# Designing a minibinder for a Planctomycetia Post-SET domain-containing protein

The target is a Post-SET domain-containing protein from Planctomycetia.

Target sequence: MTRIYPEHLPVIPDEPAAENFRVIDVDKTRGRGVLVLTAYKAGEVLFRMNGTLTKEMTQFTLQMDELWHLDDPDFAGRVLHSCDPNSRLDPTTRLFTAVKDIEPGDLLTMDYDETEDVLYRPFPCSCGAENCRGYIAGRAVDVSADTEVQLVNMVG

Starting binder: GLVVEVLVSNFDDEAIAEALEEALSPDEVRIVVEDLEDLRSLIRRPAPDPDDEVEVKFERNEDEGTVTVWIYFPDGTFYALVVPLDR

Backbone model:
Amino acid sequence: MTRIYPEHLPVIPDEPAAENFRVIDVDKTRGRGVLVLTAYKAGEVLFRMNGTLTKEMTQFTLQMDELWHLDDPDFAGRVLHSCDPNSRLDPTTRLFTAVKDIEPGDLLTMDYDETEDVLYRPFPCSCGAENCRGYIAGRAVDVSADTEVQLVNMVG
Amino acid sequence: GLVVEVLVSNFDDEAIAEALEEALSPDEVRIVVEDLEDLRSLIRRPAPDPDDEVEVKFERNEDEGTVTVWIYFPDGTFYALVVPLDR
């Protein structure tokens, strides 16, 4: 198997392989994302993420607990958001698991509000899901109050 | 930069601090040890086997003002963290 992670990071069990995933340029708005190259069924393990722990958020960190973030600019930090995602991260094991069937050619997605108390860069969401929340800021942020203020200011 | 490797029983902070004193100033040792103490909240393991040996490797990056710490547990899991030394 061909490693995605650089040589200076130790090899871990279940790490992603280039045969199964590829970081690609998606478009100017979304930037880079993770392309899935093989099929997965709901419930299958996709990979275990690697990276370095830090107390500081970056655009490539995923939150592990209330103090620590795992910084993975090489792979998992590139997984895009969807309000109806196809994968889920368990921060205790660092495993990503498919939550629905994934076909080759799909982009890998996760719901950032499932892991991040406060998102590094909150953004308006246009993922297209029926349950789309419209604005993603982290699970500890009260978006409904912010949304009401923004609507009032727009009409003004 | 400078590499320090130490083998400790059950992730012992005092043994780690003693090993670091040869490579880091007292203030730098305190910073690293404080982050390692905080890391214990993330390490969710069953009751540790007192015979478990943990390999800890420290690499100082003088250009960035950081120490990278790699921690290897006998079950094959590892943690890598970057500790800023300025502050």

All structures and outcomes described here are computed rather than measured.

## Helix 2 and strand 4

L81, on the binder's strand 4, rests against the target's L53 and W68. Which ranks higher, L81Y or the starting design? The starting design is predicted to bind more strongly. Tyrosine reaches the same residues, but its larger, polar-tipped ring may fit them less well.

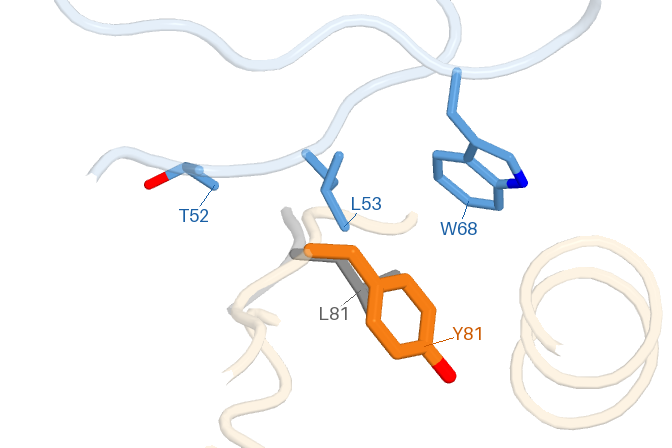
L81Y beside the target's T52, L53 and W68, with the old side chain gray, the new one orange and target residues blue. In every panel, a dashed line is a polar contact in that particular model; the text counts only contacts that most of the models share.

R44, on the binder's helix 2, touches the target's T92. If it becomes R44Y, which way does binding move? Downward, the prediction suggests. The model cannot place this design reliably, so no contacts explain the drop.

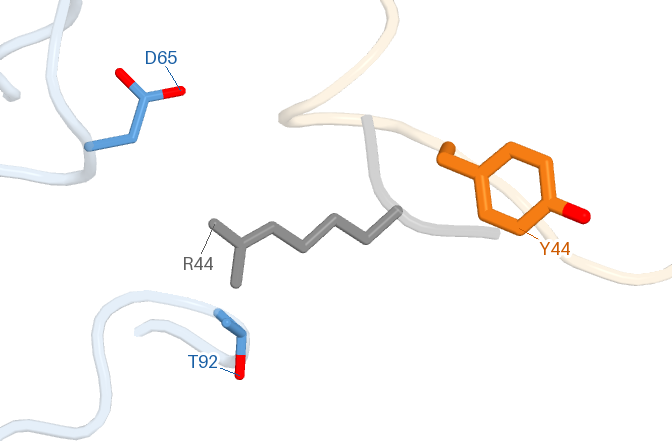
R44Y with the target's D65 and T92.

On the same helix, L39 leans on the target's W68. Is L39Y a help, a hindrance or neither? A large hindrance, as modelled. The binding arrangement is again uncertain, though a ring may simply be too bulky here.

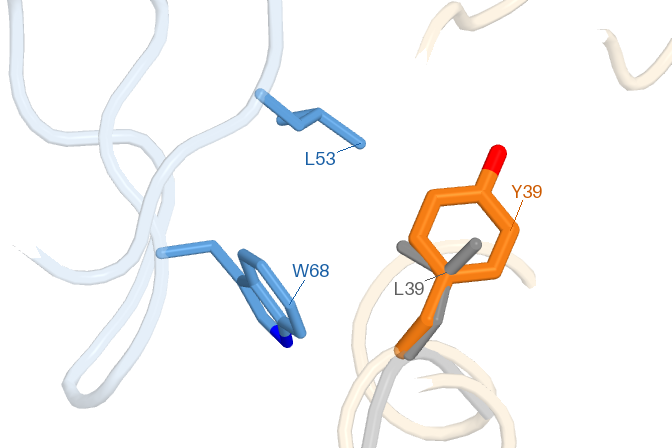
L39Y with the target's L53 and W68.

The binder's F78, on strand 4, contacts the target's P10, I12 and N50. How does F78A compare with the starting design? It is predicted to outperform it by far, and becomes the best design so far. Alanine still touches P10, its backbone hydrogen-bonds to the target's R94, and the binder's W70 gains a hydrogen bond to the backbone of the target's H8. Removing the ring probably lets the strand settle into place.

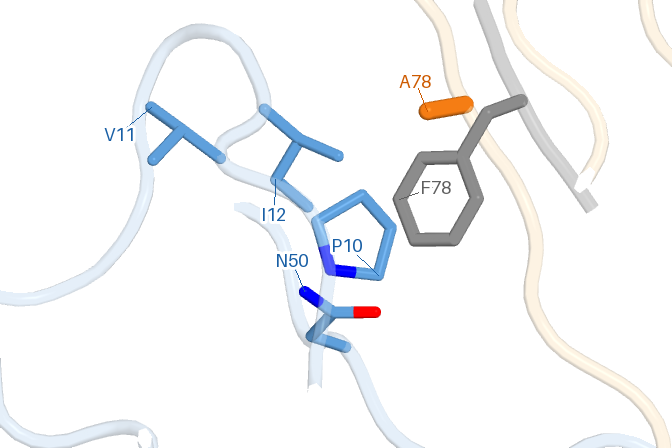
F78A with the target's P10, V11, I12 and N50.

Back at the binder's L81, against the target's L53 and W68, does L81N improve binding? No, predicted binding declines sharply. Asparagine hydrogen-bonds to the L53 backbone but gives up the packing on both residues, which one polar bond apparently cannot replace.

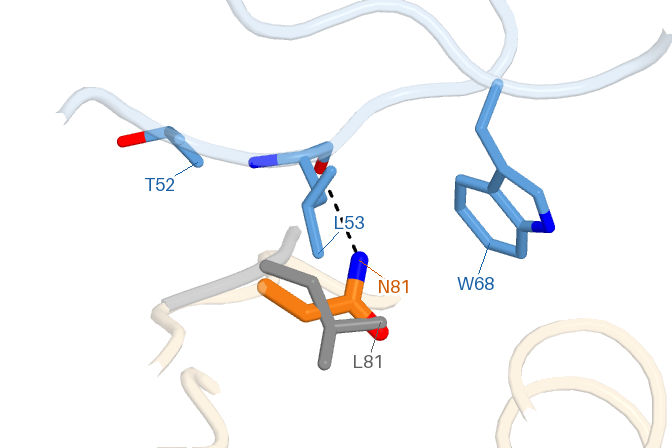
L81N with the target's T52, L53 and W68.

The binder's L39 touches the target's W68, while A78 meets the target's P10 and R94. Which is stronger, L39V + A78F or the best design so far? The latter, by a wide predicted margin. Valine keeps the W68 contact, but phenylalanine returns to I12 and N50, and the hydrogen bonds to R94 and H8 disappear. Undoing F78A could account for the loss, leaving valine's effect unknown.

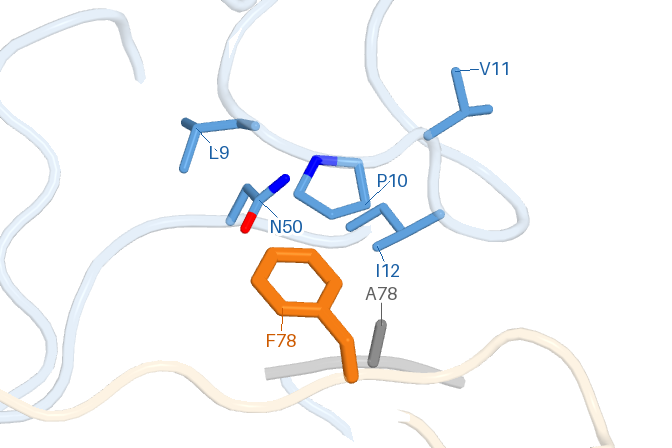
A78F with the target's L9, P10, V11, I12 and N50.

## The K55 edge and the strand pairing

The binder's D38 forms a salt bridge with the target's K55, touches L67 and hydrogen-bonds to W68 through a backbone contact. The binder's A80 pairs backbone to backbone with the target's L53. Where would D38N + A80G take binding? Probably nowhere; the prediction stays flat. The salt bridge goes, but both backbone bonds survive, and the binder's W70 trades its H8 bond for packing on the target's L9, P10 and T52. Gains and losses may cancel.

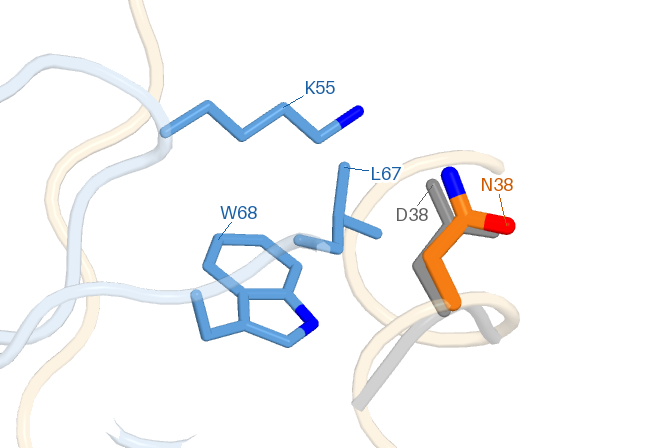
D38N with the target's K55, L67 and W68.

The binder's A80 meets the target's L53 only through its backbone. What is the verdict on A80M? Neither help nor hindrance, by prediction. Methionine reaches the target's H8, L9 and T52, but the binder's V82 loses its backbone bond to L53, perhaps offsetting the gain.

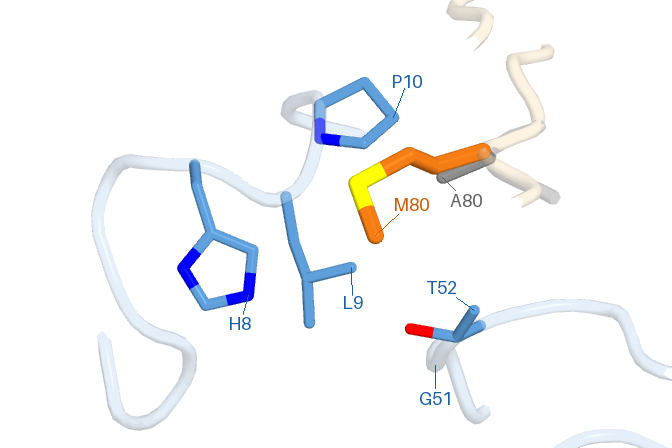
A80M with the target's H8, L9, P10, G51 and T52.

The binder's D35 pairs with the target's K55 and touches W68, while Y79 lies against the target's L53 and R94. How does D35E + Y79F fare? It is expected to underperform the best design so far. Glutamate keeps the salt bridge but leaves W68, and phenylalanine keeps both of tyrosine's partners. Either the longer acid or the missing hydroxyl could be responsible.

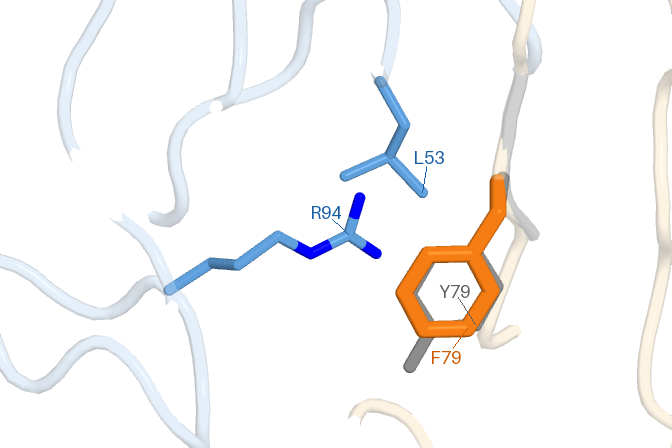
Y79F with the target's L53 and R94.

Again the binder's A80 offers only its backbone bond to the target's L53. Does A80Y improve binding? Yes, predicted binding rises, and the substitution is kept. Tyrosine retains that bond and covers the target's H8, L9, P10 and T52, although the binder's V82 lets go of T52 and L53. Methionine does not reach P10, so the advantage may come from a broad ring lying against proline.

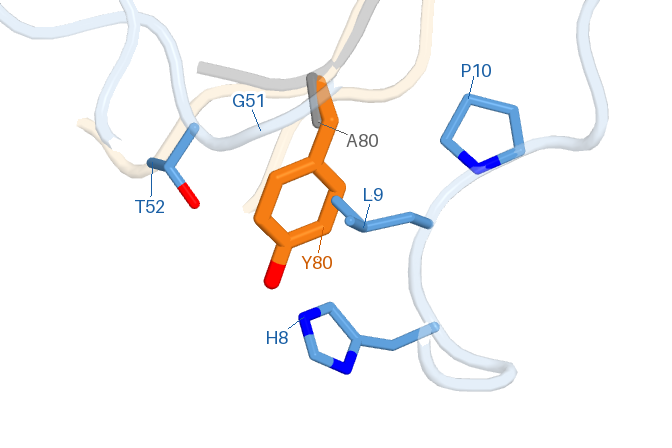
A80Y with the target's H8, L9, P10, G51 and T52.

## The arginine patch and the helix contacts

The binder's P46 has no steady partner, and T77 only grazes the target's P13. Which ranks higher, P46R + T77D or the best design so far? The new design appears stronger in the prediction, and both substitutions carry forward. D77 rests on P13 and forms salt bridges with the target's R48 and R94. The binder's R46 sits near those same positive charges, which should be unfavorable. The aspartate is the likelier contributor, but this design cannot separate them.

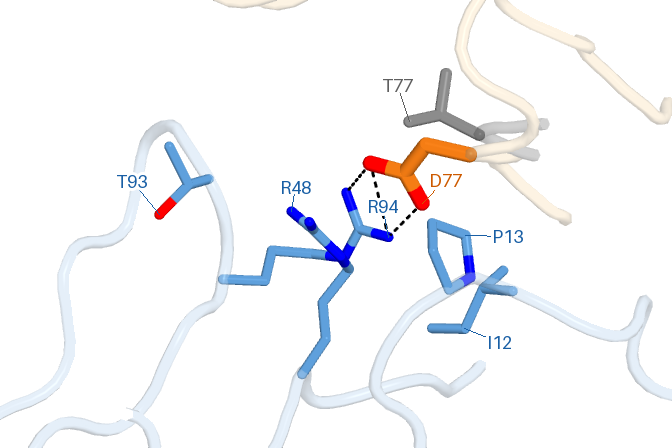
T77D with the target's I12, P13, R48, T93 and R94.

The binder's D38 still meets the target's K55, L67 and W68. With D38N alone, which way does binding move? It stays about level in the model. Asparagine loses K55 but keeps its contacts with L67 and W68, including the backbone bond. This charge seems dispensable, perhaps because the binder's D35 also pairs with K55.

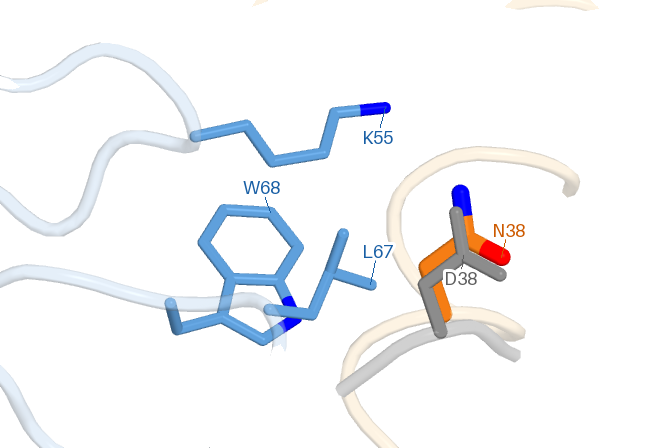
D38N with the target's K55, L67 and W68.

What about the binder's D35, which bridges to the target's K55 and touches W68: does D35M help or hinder? Neither, as predicted. Methionine gives up the salt bridge and stays on W68, which the binder's L42 now touches too. Nonpolar packing may compensate, and D38 remains available to K55.

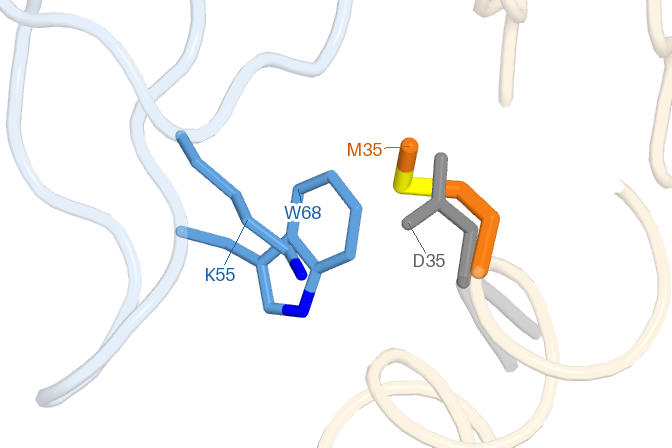
D35M with the target's K55 and W68.

The binder's D77 touches the target's P13 and bridges to R48 and R94. How does D77F measure up? It is predicted to fall short of the best design so far. The ring lies against both arginines but cannot balance their charge, which probably explains the loss.

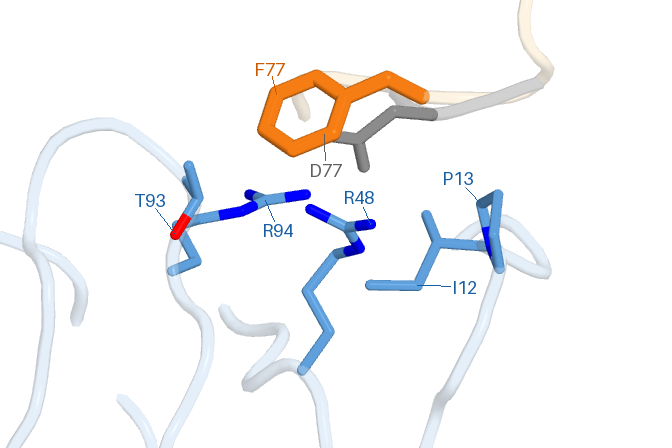
D77F with the target's I12, P13, R48, T93 and R94.

## The middle of strand 4 and the interface rim

The binder's Y79 spans the target's L53 and R94. Does Y79A improve binding? No, computed binding falls steeply. Alanine keeps only L53 and the binder shifts, forming new backbone bonds along the strand while D35 loses the target's K55 and W68, and D38 loses its bond to W68. The ring seems to hold the whole binder in position.

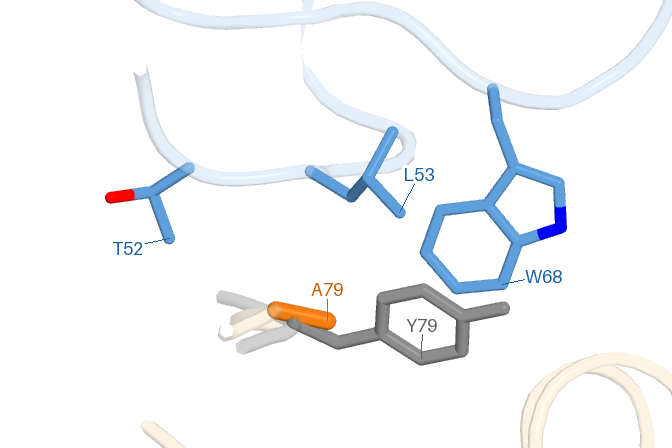
Y79A with the target's T52, L53 and W68, the old binder laid onto the new pose.

Next door, the binder's A78 touches the target's P10 and hydrogen-bonds to R94. Which is stronger, A78V or the best design so far? They look equivalent in the prediction. Valine loses the R94 bond but touches I12 as well as P10. Phenylalanine also touches I12, so its problem is more likely bulk than that contact.

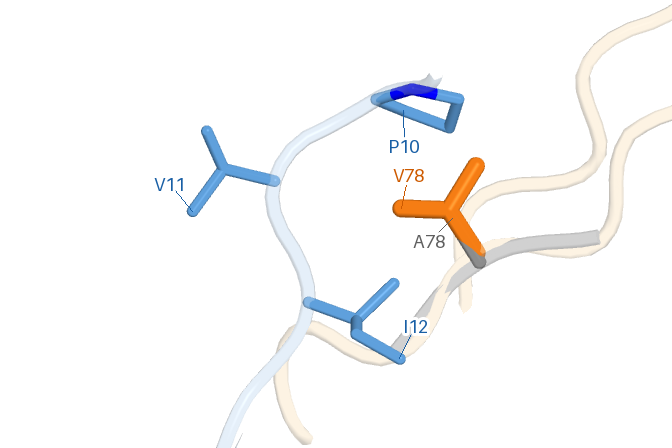
A78V with the target's P10, V11 and I12.

Return to the binder's D77, beside the target's P13, R48 and R94. Where would D77N send binding? Downward, according to the model. Asparagine is nearly the same shape, yet makes just a hydrogen bond to R94 in place of the salt bridges. Together with D77F, this points to the negative charge as what matters.

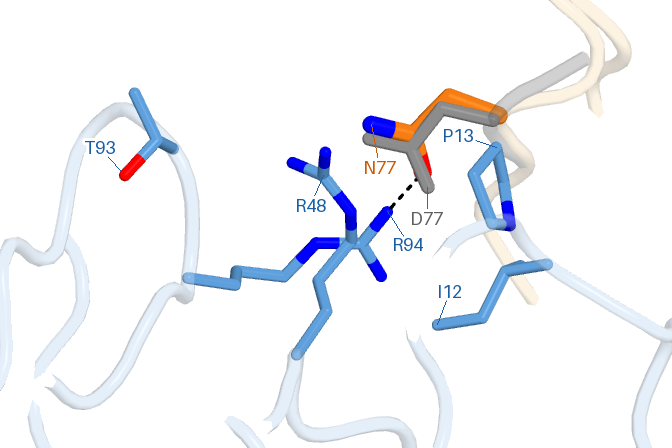
D77N with the target's I12, P13, R48, T93 and R94.

The binder's S41, on helix 2, only brushes the target's D65. Is S41R a help or a hindrance? Neither, really; predicted binding is about unchanged. Arginine forms a salt bridge with the target's E66, but at the rim, competition from water may leave such a pair worth little.

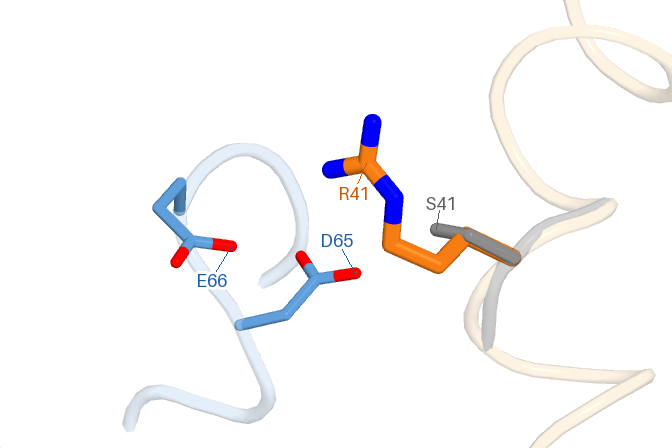
S41R with the target's D65 and E66.

## The complete interface

The best design overall carries P46R + T77D + F78A + A80Y. It is predicted to bind far better than the starting design, and its interface is modelled with confidence.

Final binder: GLVVEVLVSNFDDEAIAEALEEALSPDEVRIVVEDLEDLRSLIRRRAPDPDDEVEVKFERNEDEGTVTVWIYFPDGDAYYLVVPLDR

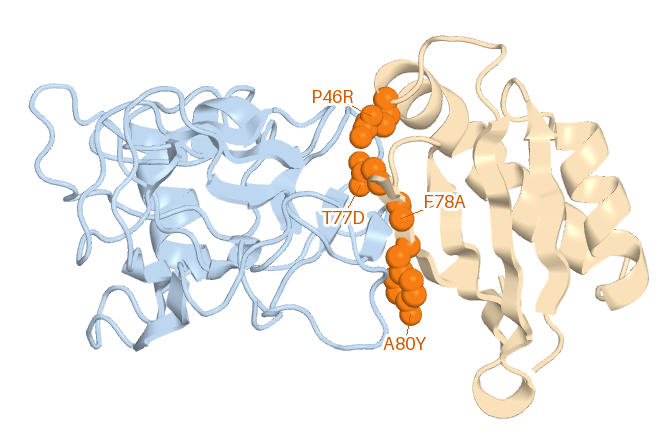
The final complex, with the target pale blue, the binder pale orange and side chains that differ from the start as orange spheres.

What does this target want from a binder? The predictions favor a strand that pairs with the backbone of the target's L53, with binder positions 77 to 81 carrying much of the interface. They favor aspartate at 77, facing the target's R48 and R94, and a small side chain, alanine or valine, at 78. Tyrosine suits 79, across the target's L53 and R94, and also 80, over the target's H8, L9, P10 and T52. Leucine is the preferred residue among those tried at binder positions 81 and 39, both against the target's L53 and W68.

The rim looks more forgiving. Either binder aspartate near the target's K55 can be replaced singly, and an extra salt bridge from position 41 brings no predicted gain. The predictions argue against phenylalanine at binder position 78, tyrosine at 39, 44 or 81, asparagine at 81, removing the ring at 79 and losing the charge at 77.